# Nanobody design against a DapH/DapD/GlmU-related protein

The target was a DapH/DapD/GlmU-related protein from Micrococcaceae, possibly a single domain of it.

Target sequence: MYEKPIVIGSRAWLGTRVIVLPGAVLGNDVIVGSGSVVTKSLPPEGIYAGSPARLIRQRISLDSPVAER

Starting nanobody, numbered sequentially along the chain: QVQLQESGGGLVQAGGSLKLSCTASGLPSNFLSMGWFRQIARKKREFVASIWWSVGYTNYLDSVKGRFIISRDDAKNTLYLQMNSLKPEDTAVYYCAASLSAGRLYSASEVDYWGQGTQVTVSS

Backbone model:
């Protein structure tokens, strides 16, 4: 029997009715759309949605010369 | 005991290629990412590339994007860095790094375990 903690990174934003399964690690600065089901770990700085949650869009790196936000 | 052992460094002419390897042992089961940092002479270690181990998500320093390819082989517990189109400014000691942090492993402050480093020298 294994224990699978959920880890939610800093500054994560989860919409309403998001379900996170045991063992998932949500990376720092993720955005998870409402109604999503998170079945696997989500790398940081992405926008995820769906059942199962999948990457919708990668947030632009601070080091990218075209990513002024 | 965690050990990260780099190999594959050396001397190469500008425009050439090298492939670095980093074999890991003893990493805690909750590690999230591995990556490469480099130290150009007398400067702080700078981020080069990272990969979230389980899902394969990668990030690159802008100046190496398109030239360097990070990859991993889970069966061998080995991280790779394929370095193509090498330039003299890529000359540095390259360090394998591993992190338990939920970040993208962009900063050296996120690194929990370091390798010993391997020298890459690119001559003009």
């Amino acid at each position: 029997m294994y224990e699978k903690p959920i880890v939610i990174g800093s500054r994560a934003w989860l919409g309403t009715r998001v379900i996170v399964l045991p063992g998932a690690v949500l990376g720092n600065d993720v955005i998870v759309g409402s109604g999503s089901v998170v079945t696997k770990s989500l790398p940081p700085e992405g926008i995820y949605a769906g059942s199962p949650a999948r990457l919708i869009r990668q947030r632009i790196s601070l080091d990218s010369p075209v990513a002024e936000r | 005991q965690v050990q990260l052992q780099e190999s594959g460094g050396g001397l190469v002419q500008a425009g050439g290629s090298l492939k670095l390897s980093c074999t890991a042992s003893g990493l805690p089961s909750n590690f999230l990412s591995m990556g490469w940092f480099r130290q150009i002479a007398r400067k702080k270690r700078e981020f080069v590339a990272s990969i979230w181990w389980s899902v394969g998500y990668t990030n690159y320093l802008d100046s190496v994007k398109g030239r360097f390819i990070i990859s991993r082989d889970d069966a061998k517990n080995t991280l790779y860095l394929q370095m193509n189109s090498l330039k003299p400014e890529d000359t540095a000691v390259y360090y394998c790094a591993a992190s338990l942090s939920a970040g993208r492993l962009y900063s050296a402050s996120e690194v929990d375990y370091w390798g010993q480093g391997t020298q890459v020298t690119v001559s003009s």

All structures and binding outcomes here were computed by structure prediction, and none was measured experimentally.

## Variant 1: W52V/Y57F

Both mutations fell in the nanobody's CDR2, where W52 lay across target residues V25, G27, P43 and P44, and Y57 rested against the same prolines. The variant was predicted to bind worse than the starting design, which remained the incumbent. It could not be placed reliably on the target. Valine covers far less surface than tryptophan, probably a greater loss than the tyrosine hydroxyl.

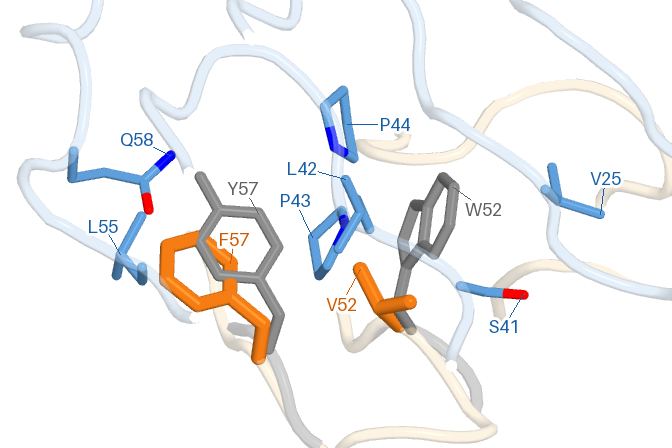
W52V/Y57F laid onto the earlier pose near target V25, P43 and P44, with old side chains gray, new ones orange and target residues blue. Throughout, dashed lines are the polar contacts of just the one model drawn; some don't hold up in repeat predictions, and the text doesn't count them.

## Variant 2: Y57L/S101D

Leucine replaced the Y57 ring beside target P43 and P44, and aspartate replaced CDR3 residue S101, which grazed target N28. The calculation disfavored the pair, and the incumbent stayed. No dependable binding mode emerged. Aromatic faces stack well on proline rings, which leucine cannot mimic, although the new charge near N28 could also have been responsible.

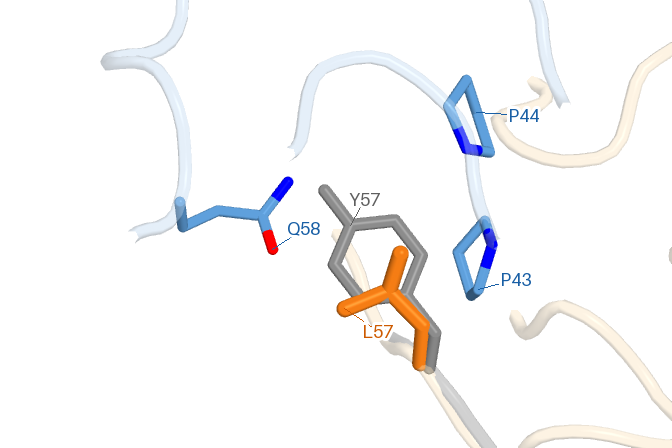
Y57L overlaid on the earlier pose, with target P43, P44 and Q58.

## Variant 3: S54D/Y106D

S54 in CDR2 had no persistent contact with the target, and Y106 in CDR3 only brushed target D63. This variant was predicted to improve binding and became the incumbent, carrying both aspartates forward. The nanobody shifted on the target, but neither new side chain found a steady partner, so the contacts did not explain the gain.

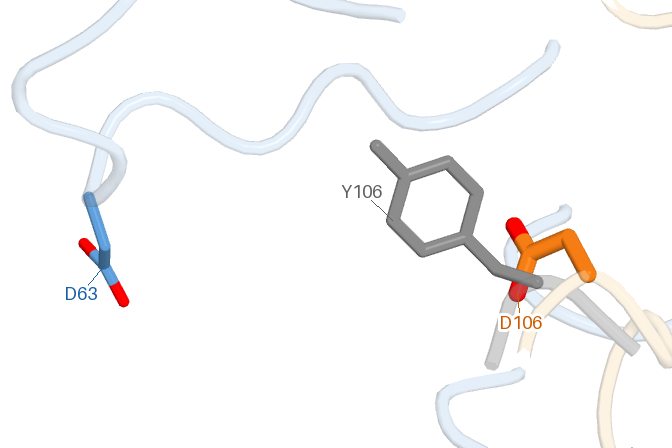
Y106D shown with target D63.

## Variant 4: Y57F/G103M

Y57F removed the hydroxyl from the ring against target P43 and P44. G103M added a long side chain to a CDR3 glycine that lightly touched target N28 and P44. The variant scored far below the incumbent and was dropped. Its placement was uncertain. Methionine was the likelier cause, since a glycine may sit where space is tight or adopt backbone angles that other residues resist.

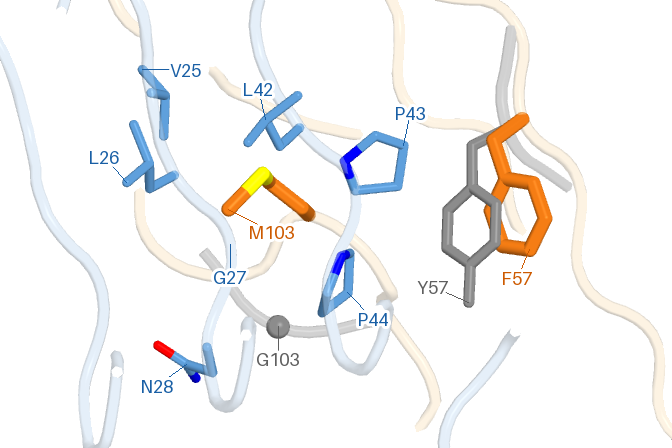
Y57F/G103M superposed on the earlier pose, near target G27, N28, P43 and P44.

## Variant 5: L32Q/S101L

L32 in CDR1 made a hydrophobic contact with target V25, while S101 sat at the margin of target N28. Binding was predicted to be worse, leaving the incumbent in place. Q32 still lay against V25, and L101 made no lasting contact. A polar amide is plausibly a poorer neighbor for valine, and the added leucine offered no visible compensation.

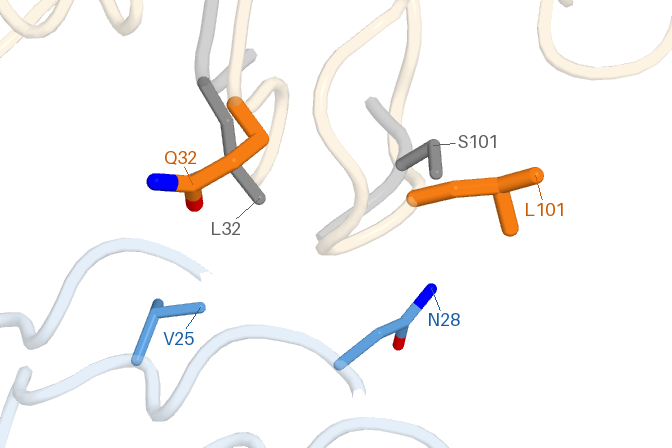
L32Q/S101L with target V25 and N28.

## Variant 6: S101P/A102G

These mutations altered adjacent CDR3 residues. S101 had only a glancing contact with target N28, but A102 sat against target G27 and formed a backbone-to-backbone hydrogen bond with N28. The calculation strongly disfavored the variant, and it was not kept. No clear docking position remained. Proline restricts the backbone, while glycine loosens it and lacks alanine's methyl group, so either could have disturbed that hydrogen bond.

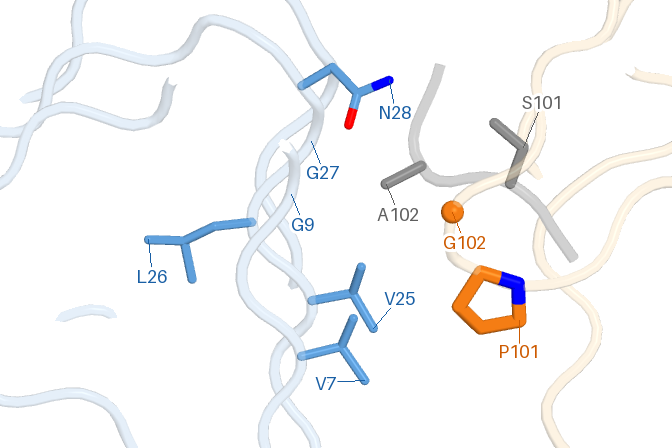
S101P/A102G laid onto the earlier pose beside target V25, L26, G27 and N28.

## Variant 7: V55I/Y57F

In CDR2, V55 contacted target P43, and Y57 covered target P43 and P44. The variant was predicted to bind better and took over as the incumbent. I55 reached target S41 as well as P43, while F57 kept the tyrosine's contacts. Isoleucine's extra carbon may have extended the packing, and the prolines apparently needed no hydroxyl on the ring, though the two effects were not separated.

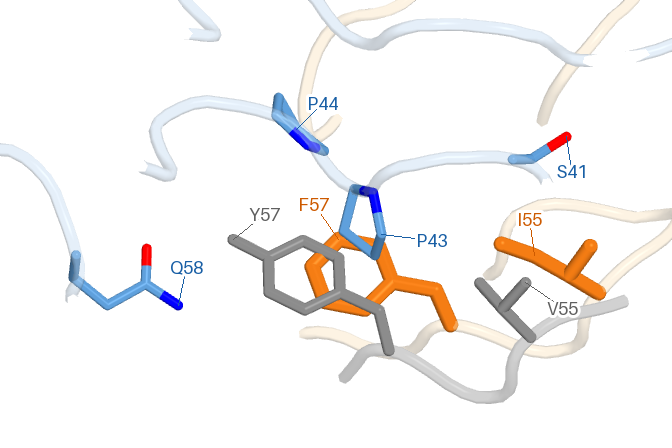
V55I/Y57F with target S41, P43, P44 and Q58.

## Variant 8: I55L/S101D

I55, which lay against target S41 and P43, became its isomer leucine, and S101 beside target N28 became aspartate. The pair was predicted to impair binding severely, so the incumbent stood. The model found no trustworthy arrangement of the complex. Leucine branches farther from the backbone and may have fitted less well, but S101D had also appeared in variant 2, making the charge an equally plausible cause.

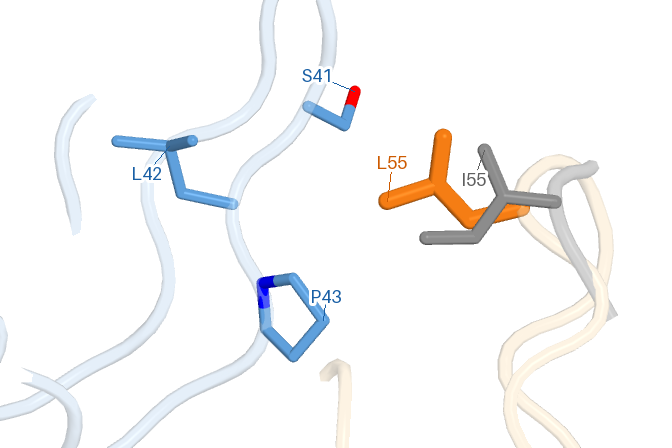
I55L overlaid on the earlier pose next to target S41, L42 and P43.

## Variant 9: I55N/F57V

Both mutated residues contacted target P43, with I55 extending to target S41 and F57 to target P44. This variant scored well below the incumbent and was discarded. Its binding mode was unresolved. Making one side chain polar and shrinking the other probably stripped away much of the nonpolar cover over the prolines.

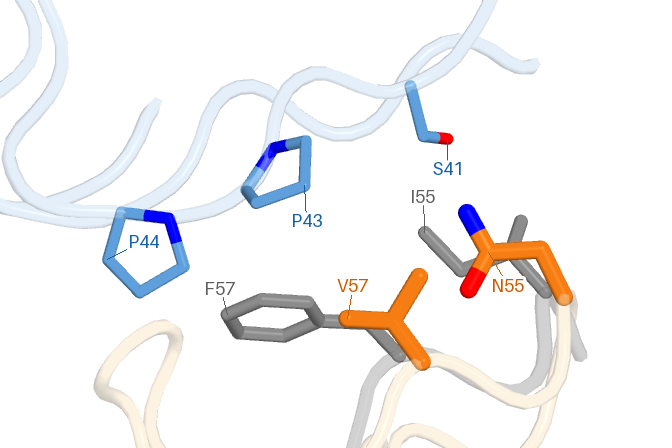
I55N/F57V superposed on the earlier pose, with target S41, P43 and P44.

## Variant 10: L32H/G103Y

Histidine replaced L32 against target V25, and tyrosine replaced G103 at the edge of target N28 and P44. Predicted binding was much worse, and neither mutation was retained. The nanobody could not be positioned with confidence. As in variant 4, a large side chain at 103 may have crowded the interface, though a polar ring beside V25 could have contributed.

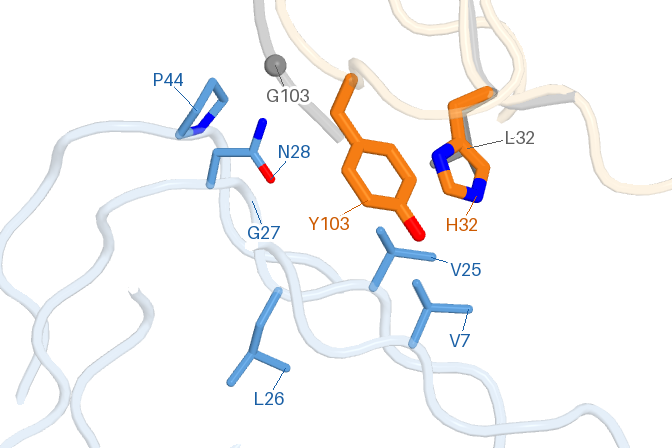
L32H/G103Y laid onto the earlier pose near target V25, G27, N28 and P44.

## Variant 11: I55V/R104Y

I55V restored the original valine where isoleucine touched target S41 and P43. R104Y replaced a CDR3 arginine that lay along target P44 and E45 and formed a salt bridge with E45. The calculation heavily disfavored this combination, and the incumbent was unchanged. No reliable complex was predicted. Valine had been accommodated in earlier designs, so suspicion fell mainly on tyrosine, which is bulky and cannot supply the positive charge.

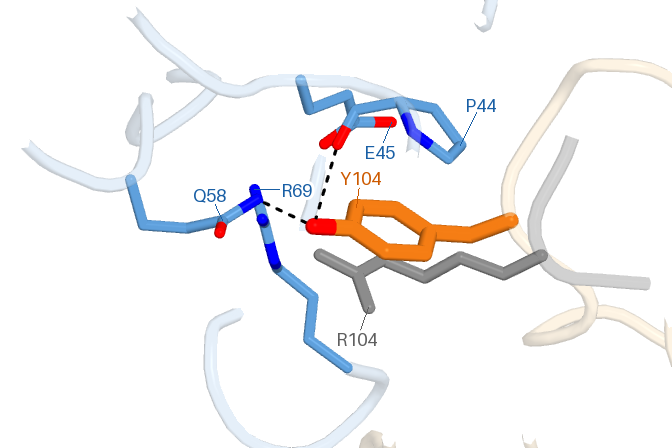
R104Y with target P44, E45, Q58 and R69.

## Variant 12: A102S/G103Q

A102 contacted target G27 and bonded to the backbone of target N28, while G103 skimmed target N28 and P44. Replacing them with larger polar residues was predicted to impair binding greatly, and the variant was set aside. Its position on the target was poorly defined. With the two backbones so close, there may have been little room for a serine hydroxyl or a glutamine side chain.

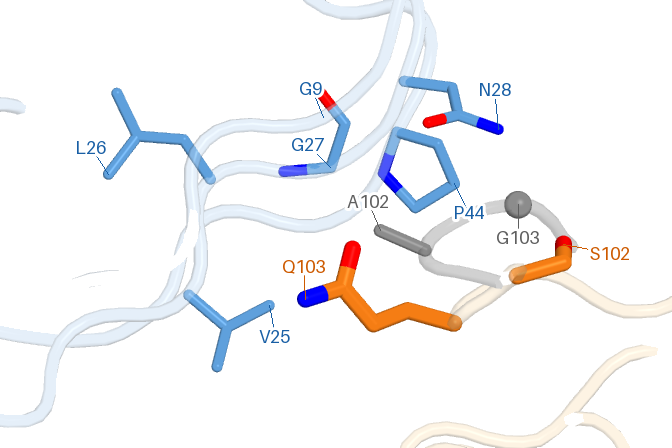
A102S/G103Q overlaid on the earlier pose, with target L26, G27, N28 and P44.

## Variant 13: F57V/G103R

Valine replaced the F57 ring over target P43 and P44, and arginine replaced G103 near target N28 and P44. The incumbent was kept, as the variant scored far below it. The prediction gave no credible binding mode. Lost aromatic packing and added bulk at 103 both fitted earlier results, and their shares could not be distinguished.

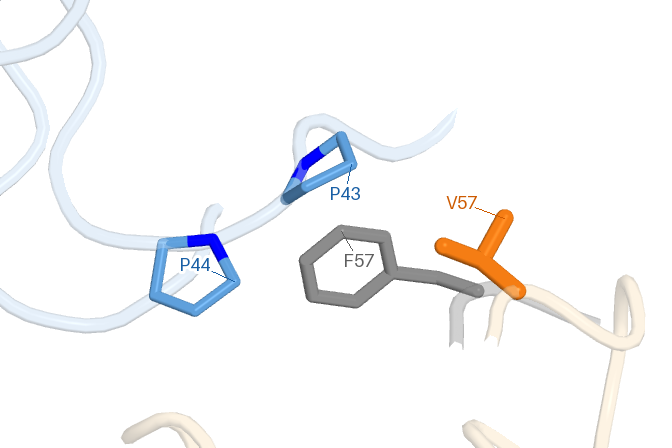
F57V superposed on the earlier pose beside target P43 and P44.

## Variant 14: S101Q/G103D

S101 and G103 flanked A102 in CDR3. Both lightly touched target N28, and G103 also brushed target P44. The variant was predicted to bind much worse and was not carried forward. Its docking was uncertain. Methionine, tyrosine, glutamine, arginine and now aspartate at 103 had all accompanied large losses, suggesting a need for glycine itself, although each came with a second mutation.

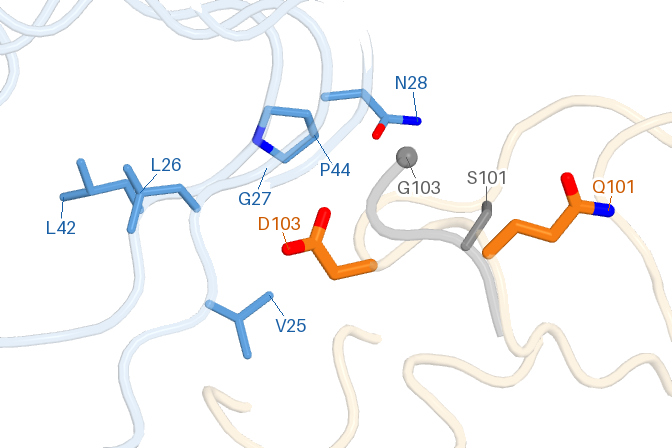
S101Q/G103D laid onto the earlier pose near target G27, N28 and P44.

## Variant 15: S29Q/L32V

In CDR1, S29 had no regular contact with the target, and L32 rested on target V25. The calculation strongly favored this variant, which became the incumbent. V32 kept the V25 contact, Q29 grazed target E3 and P5, and the nanobody shifted.

In the new position, W52 also reached target S41 and L42, and D54 formed a hydrogen bond with S41. R104 no longer lay against target E45 but kept its salt bridge. A shorter, still hydrophobic residue at 32 may have let CDR2 settle closer, though Q29 could have shared in the gain.

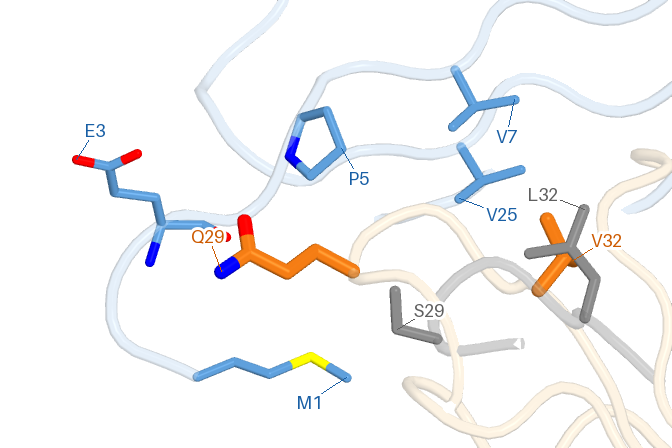
S29Q/L32V with target E3, P5, V7 and V25.

## Variant 16: R104S/D106R

R104 formed the salt bridge with target E45, whereas nearby D106 had no steady partner on the target. The double mutation was predicted to impair binding, and the incumbent held. S104 made only slight contact with target P44, and R106 did not engage the target. The lost salt bridge was the likely cost, and an arginine farther along the loop did not replace it.

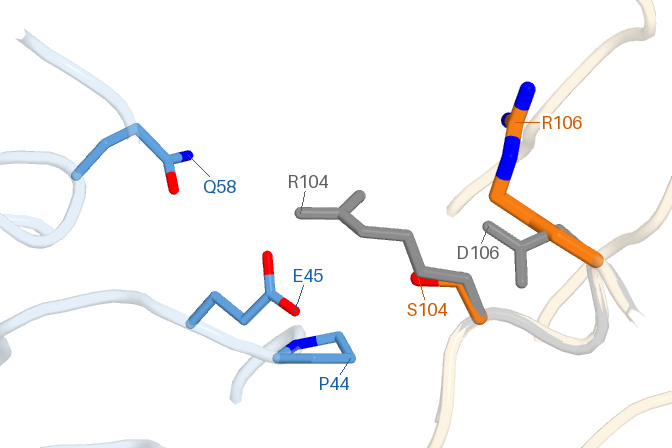
R104S/D106R with target P44, E45 and Q58.

## Variant 17: F57Y/A108E

F57Y returned the hydroxyl to the ring on target P43 and P44, and A108E added a charge at a CDR3 position without sustained target contact. The variant scored about level with the incumbent, which was retained. Y57 made the same contacts as phenylalanine, and E108 found no steady partner. Either aromatic ring appeared to suit the prolines.

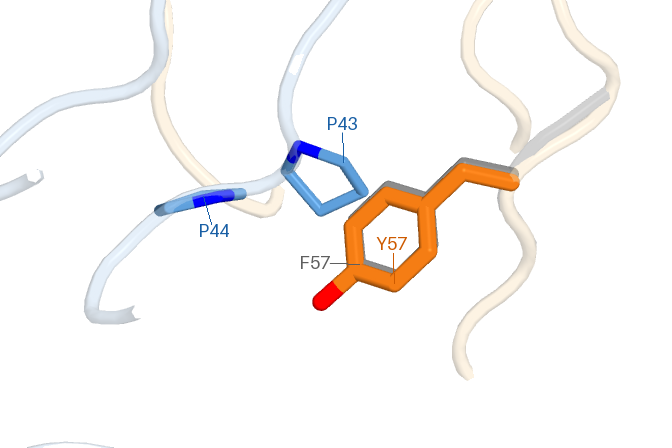
F57Y with target P43 and P44.

## The final design

Variant 15 was the best overall, carrying S29Q, L32V, S54D, V55I, Y57F and Y106D. It was predicted to bind far better than the starting nanobody, with a confidently modelled interface.

Final sequence: QVQLQESGGGLVQAGGSLKLSCTASGLPQNFVSMGWFRQIARKKREFVASIWWDIGFTNYLDSVKGRFIISRDDAKNTLYLQMNSLKPEDTAVYYCAASLSAGRLDSASEVDYWGQGTQVTVSS

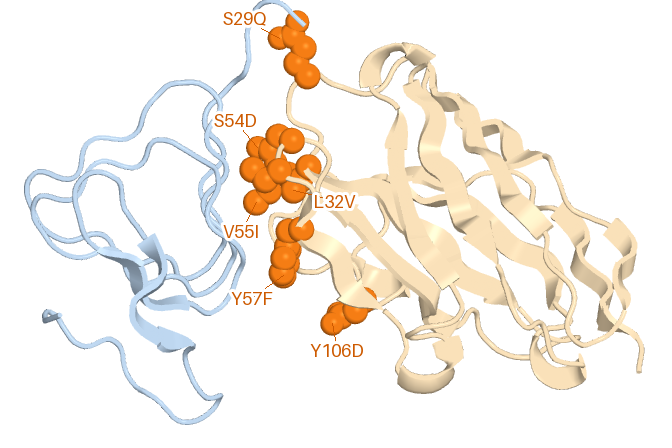
The whole final complex, with the target pale blue, the nanobody pale orange and side chains that differ from the start as orange spheres.

## What the predictions favored

The site lay mainly on the target loops spanning V25 to N28 and S41 to E45. Because mutations came in pairs, preferences at single positions remained inferences.

The predictions favored broad nonpolar coverage from the nanobody's CDR2: tryptophan at 52 spanning both loops, phenylalanine or tyrosine at 57 over target P43 and P44, and isoleucine at 55 against target S41 and P43. Aspartate at 54 added a hydrogen bond to S41. In CDR1, the best design paired a compact hydrophobic valine at 32, against target V25, with glutamine at 29.

In CDR3, the calculation favored keeping the small residues S101, A102 and G103, with the A102 backbone bonded to target N28, and arginine at 104 for the salt bridge to target E45.

The changes to avoid, on these predictions, were shrinking W52, losing the ring at 57, leucine or asparagine at 55, polar residues at 32, removing the charge at 104, and altering residues 101 to 103, above all by adding a side chain to G103.